Side-chain edits in a minibinder against an IS30-like helix-turn-helix protein

The target was a transposase IS30-like HTH domain-containing protein from Bacillota, with the sequence: MRLTGKYRYLTFEDRKKIEAWHLLGDRPVDIAARLSVHHTTIYKELQRGATGALDANQREGYSAELAERRLRESFKRRGKRAPAAQ

The starting design was a helical minibinder of 90 residues: SEVGRLGRQASRAMRAFGRARRSRDKARKARRALRLLKRLIRALLRKGDRGESTPADERLFKKSHADYARFKFKLARAERRVREERAGNQ

The two are predicted to dock like this:
């Protein structure tokens, strides 16, 4: 089964995969297919973790740790509005 | 194992880069190291997709990712120096 619900959250493990594929030059649409998410999810994620510096391919870099930190910091500013328990 | 073999091969290739003296040789060794690191990273990702990743595999993945990025910059530097050396010989 590829996708069982309408949406899913990217995990830190997913972000590490995105980081590796992005460094290797894979296209966002191919990354989305591998993770069974919409390609817009990957475009938004690449922006969330954008490093502001060129990577080894002379393109905007992506960092899984930075993306995760920015998400955590946005939750702190808004208070504890984490998703409901299961 | 595929991951173990690729990891040893990549390590040897990176050490060979470190021993190279001429910019052309450095570029060649960096290209080999990058090829092996790419295969290693993809093998680690396939292993993770099968649910077979160990803690050692996760550490190797983090290291290999950092090494790949580092060697992309080393290759670019070596190739720039080859161009500079050719211009200086004119």
């Amino acid at each position: 089964m590829r996708l069982t619900g309408k949406y899913r959250y990217l995990t830190f493990e997913d972000r590490k995969k995105i980081e590796a594929w992005h460094l290797l030059g894979d296209r966002p649409v191919d990354i989305a297919a591998r993770l069974s998410v919409h390609h817009t999810t990957i475009y938004k994620e690449l922006q969330r973790g954008a490093t502001g510096a060129l990577d080894a391919n002379q393109r905007e870099g992506y960092s899984a740790e930075l993306a995760e930190r920015r998400l955590r910091e946005s939750f702190k500013r808004r208070g504890k509005r984490a998703p409901a328990a299961q | 194992s595929e991951v173990g073999r690729l990891g040893r091969q990549a390590s040897r290739a990176m050490r060979a880069f470190g021993r190279a003296r001429r910019s052309r040789d450095k570029a060649r060794k960096a290209r080999r190291a990058l090829r092996l690191l790419k295969r290693l990273i993809r093998a680690l990702l396939r292993k993770g997709d099968r649910g077979e990743s160990t803690p050692a595999d996760e550490r190797l993945f983090k290291k290999s990712h950092a090494d790949y990025a580092r060697f992309k910059f080393k290759l670019a530097r070596a190739e720039r120096r080859v161009r500079e050396e050719r211009a200086g010989n004119q």

The site comprised a helical stretch of the target from Lys16 to Leu24, together with Arg34 and the loop residues Asp26 and Leu54 to Asn57. It mixed nonpolar side chains, including Ala20, Trp21, Leu23 and Leu24, with charged ones such as Lys17 and Glu19. All structures and outcomes described here were computed from models of the interface, and none was measured.

The first variant carried H65M, in helix 3 of the binder. His65 had no assignable contacts, because the starting design could not be placed reliably on the target. Predicted affinity was far higher, and the variant became the working design. Met65 lay against target Glu19, Ala20 and Leu23, where a flexible, nonpolar chain probably fitted better than a polar ring.

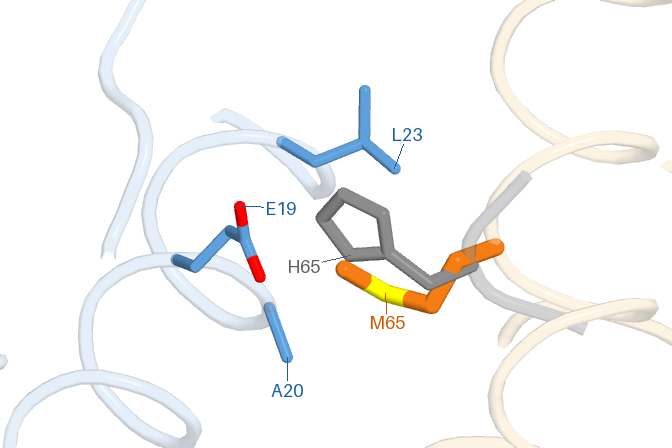
H65M is shown with the old side chain in gray, the new one in orange, and target Glu19, Ala20 and Leu23 in blue. The close-ups each come from a single predicted structure, whose polar contacts are dashed; the discussion ignores those that don't recur across predictions.

L45R replaced a helix 2 leucine that rested against target Lys17 and Trp21. The modelled interface deteriorated sharply, and Leu45 stayed. The variant had no dependable placement, plausibly because a long, positive side chain suited neither the aromatic surface nor the neighboring lysine.

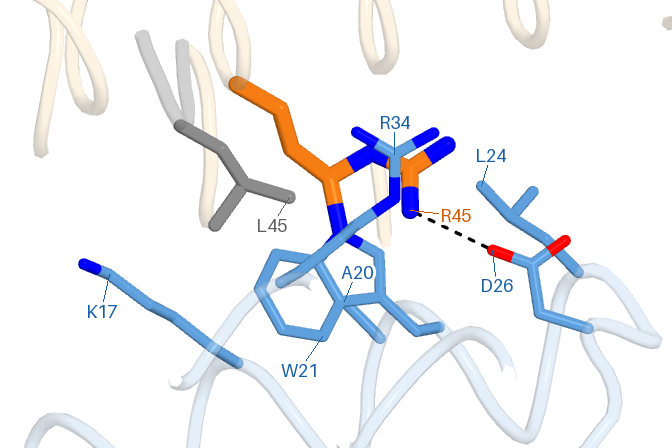
L45R appears with target Lys17, Ala20, Trp21, Leu24, Asp26 and Arg34.

Also in helix 2, I41R changed an isoleucine that touched target Leu24. The edit was predicted to be severely damaging and was dropped. The binding arrangement became uncertain, suggesting that this contact needed a nonpolar partner.

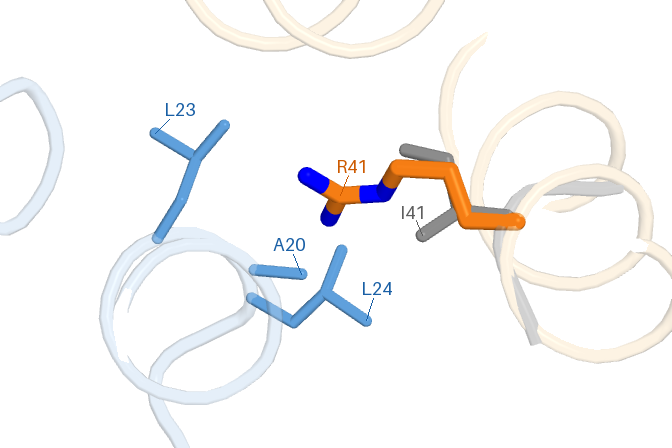
The I41R variant is laid onto the earlier design's pose, near target Ala20, Leu23 and Leu24.

M65A shortened the methionine lying across target Glu19, Ala20 and Leu23. Predicted affinity was much lower, so Met65 remained. Alanine only grazed target Leu23 and was presumably too short to fill the space.

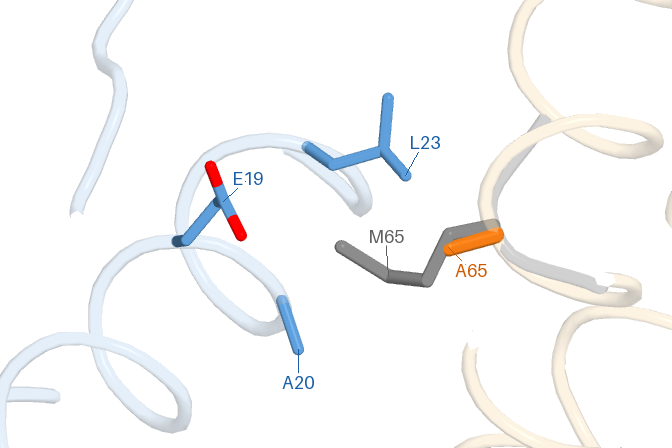
M65A is shown beside target Glu19, Ala20 and Leu23.

D49K reversed the charge of a helix 2 aspartate that formed a salt bridge with target Lys17. The modelled interface deteriorated greatly, and the edit was discarded. Lys49 merely brushed target Arg34. Replacing an attractive charge pair with a positive group near basic residues was the likely cause.

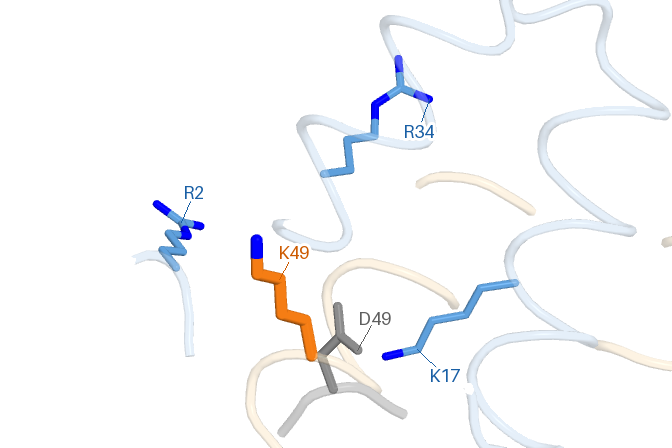
D49K appears with target Arg2, Lys17 and Arg34.

In helix 3, Y68V replaced a tyrosine that covered target Leu23 and Leu24. This variant had far lower predicted affinity and was set aside. Valine reached only Leu23, which suggested that a nonpolar side chain also needed the size to span both leucines.

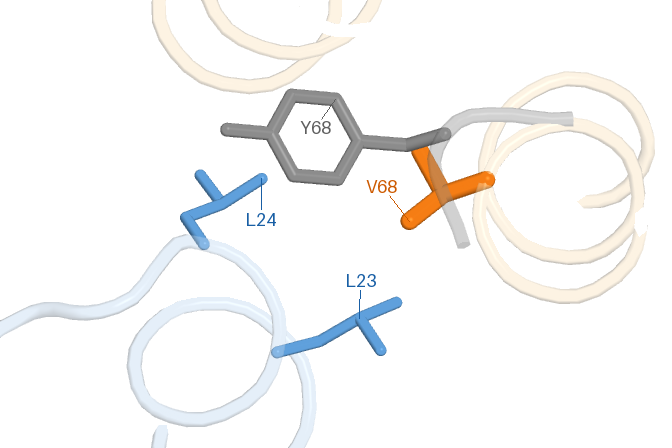
Y68V is shown with target Leu23 and Leu24.

Farther along that helix, F73I changed a phenylalanine touching target Ala56. The edit was predicted to be tolerated but offered no clear gain, so Phe73 stayed. Isoleucine made no consistent target contact, implying that this loop contact contributed little.

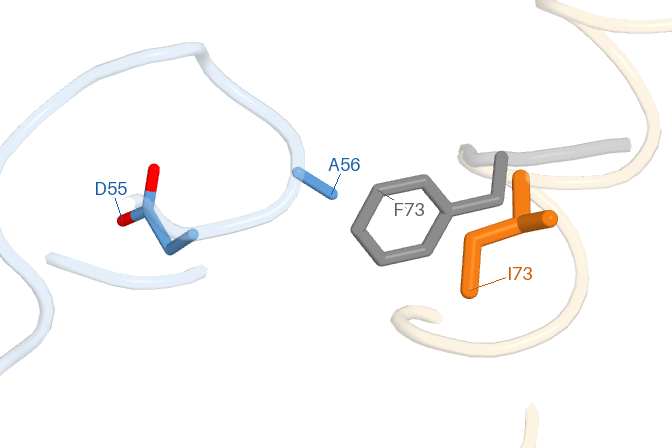
F73I appears beside target Asp55 and Ala56.

R42H replaced a helix 2 arginine that lay against target Leu24, formed a salt bridge with Asp26 and approached the like charge of Arg34. Predicted affinity was lower, and Arg42 was retained. Histidine still touched target Leu24, while binder Lys38 took up a salt bridge with target Asp26. Because the contacts rearranged, they pointed to no single cause.

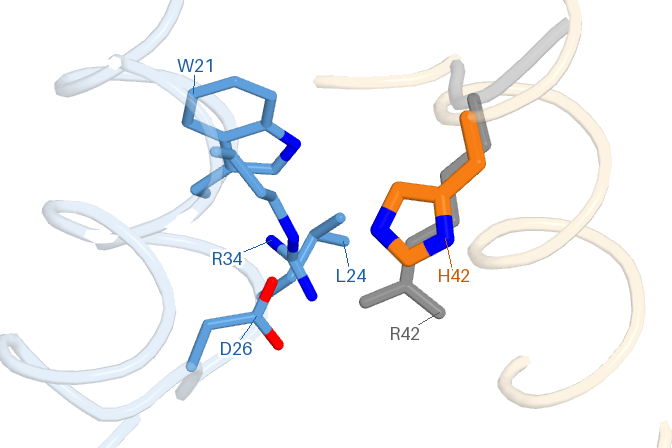
R42H is shown among target Trp21, Leu24, Asp26 and Arg34.

K38W put tryptophan in place of a helix 2 lysine that leaned on target Leu24. The change was predicted to be highly damaging and was not kept. Tryptophan touched the same leucine, so the contacts did not explain the loss, although added bulk or lost charge may have mattered.

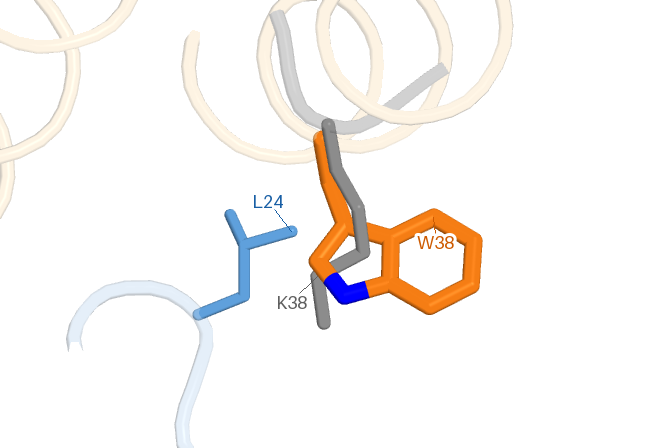
K38W appears next to target Leu24.

K72Q changed a helix 3 lysine that touched target Ala56 and hydrogen-bonded to Asn57. The modelled interface improved, and the working design became H65M+K72Q. Glutamine kept the Ala56 contact without the hydrogen bond, leaving no evident explanation in the contacts. Removing a charge from a strongly basic binder may have helped.

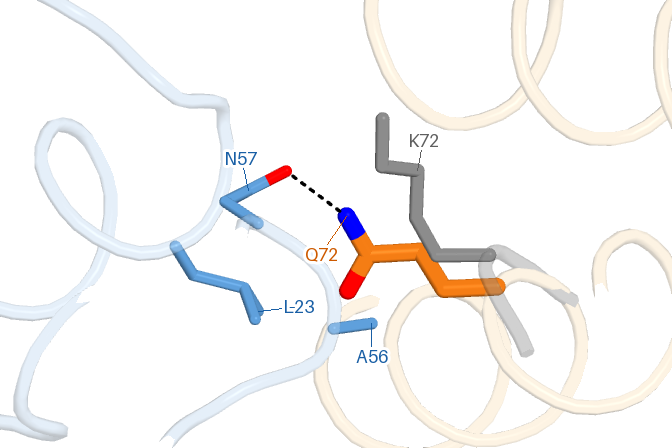
K72Q is shown with target Leu23, Ala56 and Asn57.

D49N substituted a neutral amide for the aspartate paired with target Lys17. Predicted affinity was far lower, and Asp49 stayed. Asparagine, similar in size, still hydrogen-bonded to that lysine, so the negative charge itself appeared to be important.

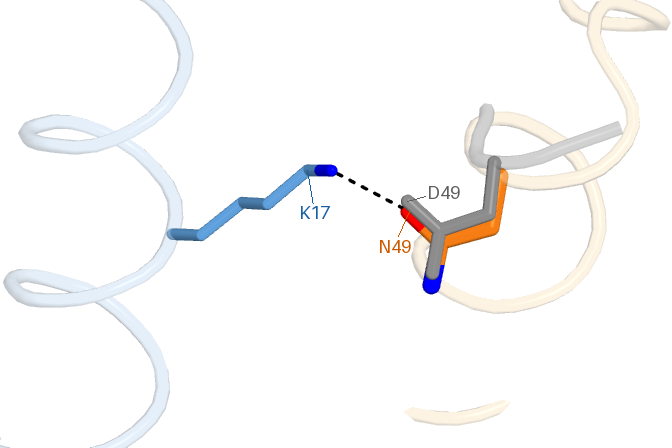
D49N appears beside target Lys17.

I41Q exchanged the isoleucine against target Leu24 for glutamine. The modelled interface deteriorated severely, and the edit was rejected. As with arginine, the binder could not be positioned with confidence. Loss of nonpolar packing could account for both results, whereas added charge alone could not.

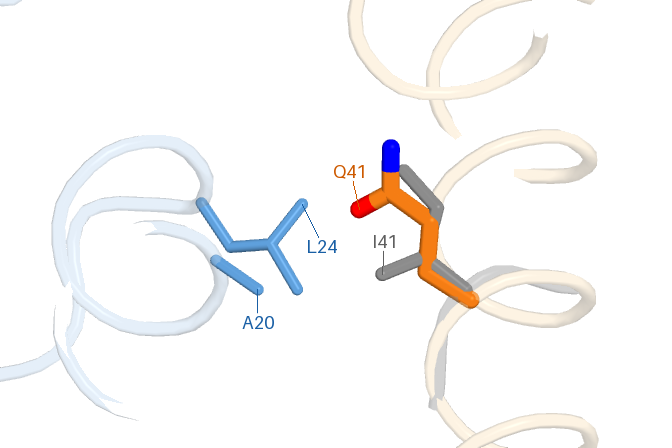
The I41Q variant is laid onto the earlier design's pose, near target Ala20 and Leu24.

Y68G removed the side chain spanning target Leu23 and Leu24. It was predicted to be very damaging, so Tyr68 remained. Glycine made only a glancing contact with Leu23, and binder Gln72 now met that leucine, apparently without making up for the ring. Glycine may also have destabilized the helix.

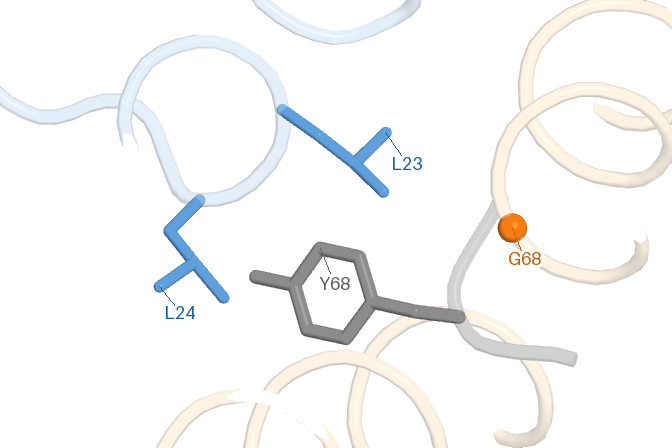
Y68G is shown with target Leu23 and Leu24.

R42Q changed the arginine that touched target Leu24, paired with Asp26 and sat near Arg34. Predicted affinity was about the same, and the working design kept Arg42. Glutamine only skimmed target Leu24, so the salt bridge seemed dispensable, perhaps because repulsion from target Arg34 disappeared with it. The earlier histidine result may therefore have reflected the ring's fit.

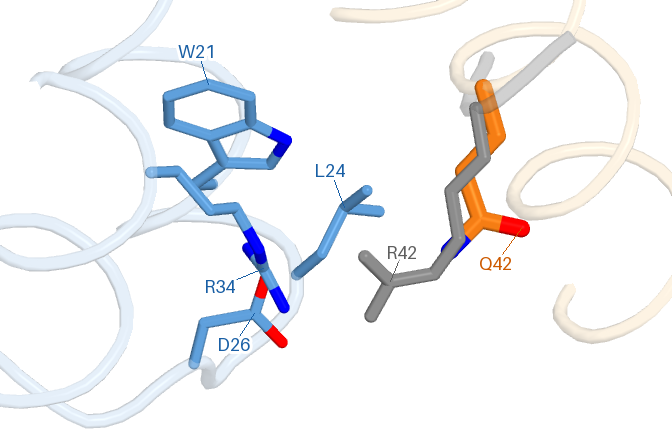
R42Q appears among target Trp21, Leu24, Asp26 and Arg34.

M65F introduced phenylalanine where methionine met target Glu19, Ala20 and Leu23. A large deterioration of the modelled interface followed, and Met65 was kept. No reliable binding arrangement emerged. Taken with histidine and alanine, this suggested a space that required length and flexibility and excluded rigid rings.

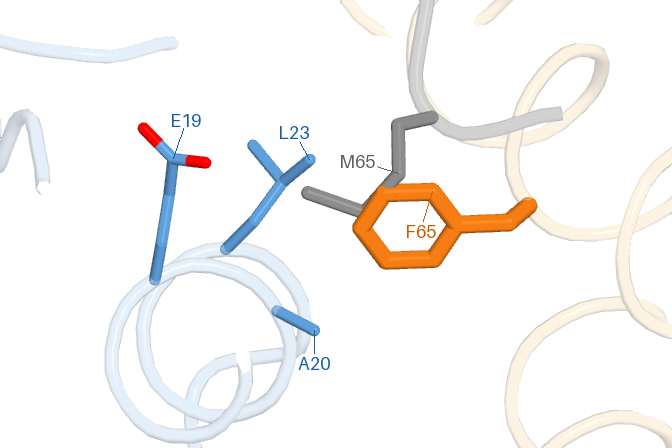
M65F is shown beside target Glu19, Ala20 and Leu23.

D49Y placed tyrosine at the position salt-bridged to target Lys17. Predicted affinity was much lower, leaving the working design unchanged. Tyrosine made only faint contact with target Lys17 and Arg34, consistent again with a need for negative charge.

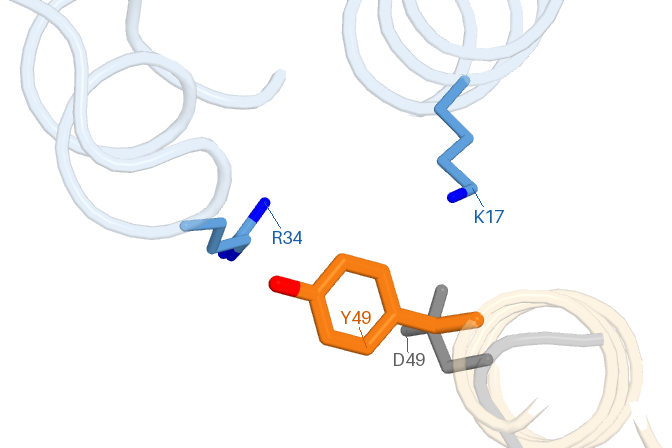
D49Y appears with target Lys17 and Arg34.

L45V shortened the leucine that, in the working design, now touched target Lys17, Ala20 and Trp21. The edit was predicted to be advantageous and was carried forward. Valine retained the Lys17 and Trp21 contacts but no longer reached Ala20. A compact nonpolar group may have let the helices fit together more easily, though the contacts alone did not establish this.

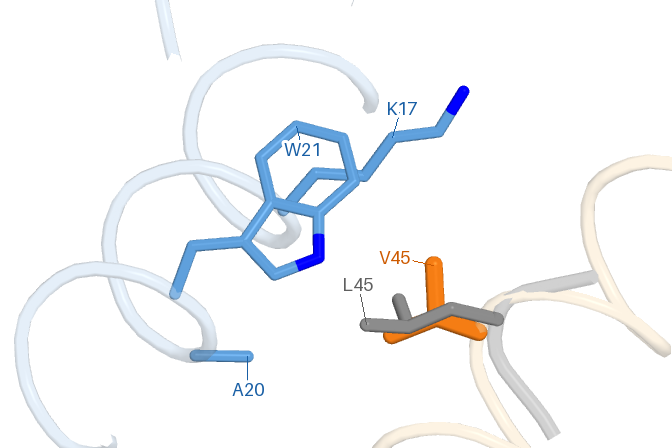
L45V is shown with target Lys17, Ala20 and Trp21.

The best design overall was H65M+K72Q+L45V, with a confidently modelled interface and far higher predicted affinity than the start. Its sequence was: SEVGRLGRQASRAMRAFGRARRSRDKARKARRALRLLKRLIRALVRKGDRGESTPADERLFKKSMADYARFQFKLARAERRVREERAGNQ

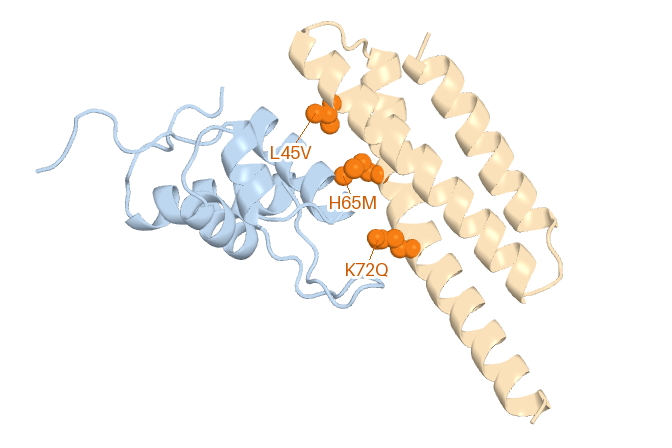
The whole final complex is shown with the target in pale blue, the binder in pale orange, and side chains that differ from the start as orange spheres.

For this target, the predictions favored two binder helices covering the nonpolar patch of Ala20, Trp21, Leu23 and Leu24, with a salt bridge at its edge. On binder helix 2, they favored nonpolar Ile41 against target Leu24, compact Val45 against target Lys17 and Trp21, and negatively charged Asp49 paired with target Lys17. On helix 3, they favored flexible Met65 over target Glu19, Ala20 and Leu23, and the broad ring of Tyr68 across both target leucines. Binder Phe61 also touched target Ala20 but was never varied.

Elsewhere on the binder, the predictions preferred glutamine to lysine at position 72 and tolerated glutamine at 42 and isoleucine at 73. They disfavored polar or charged side chains at 41, arginine at 45, loss of the negative charge at 49, rings or a very short side chain at 65, small residues at 68, tryptophan at 38 and histidine at 42.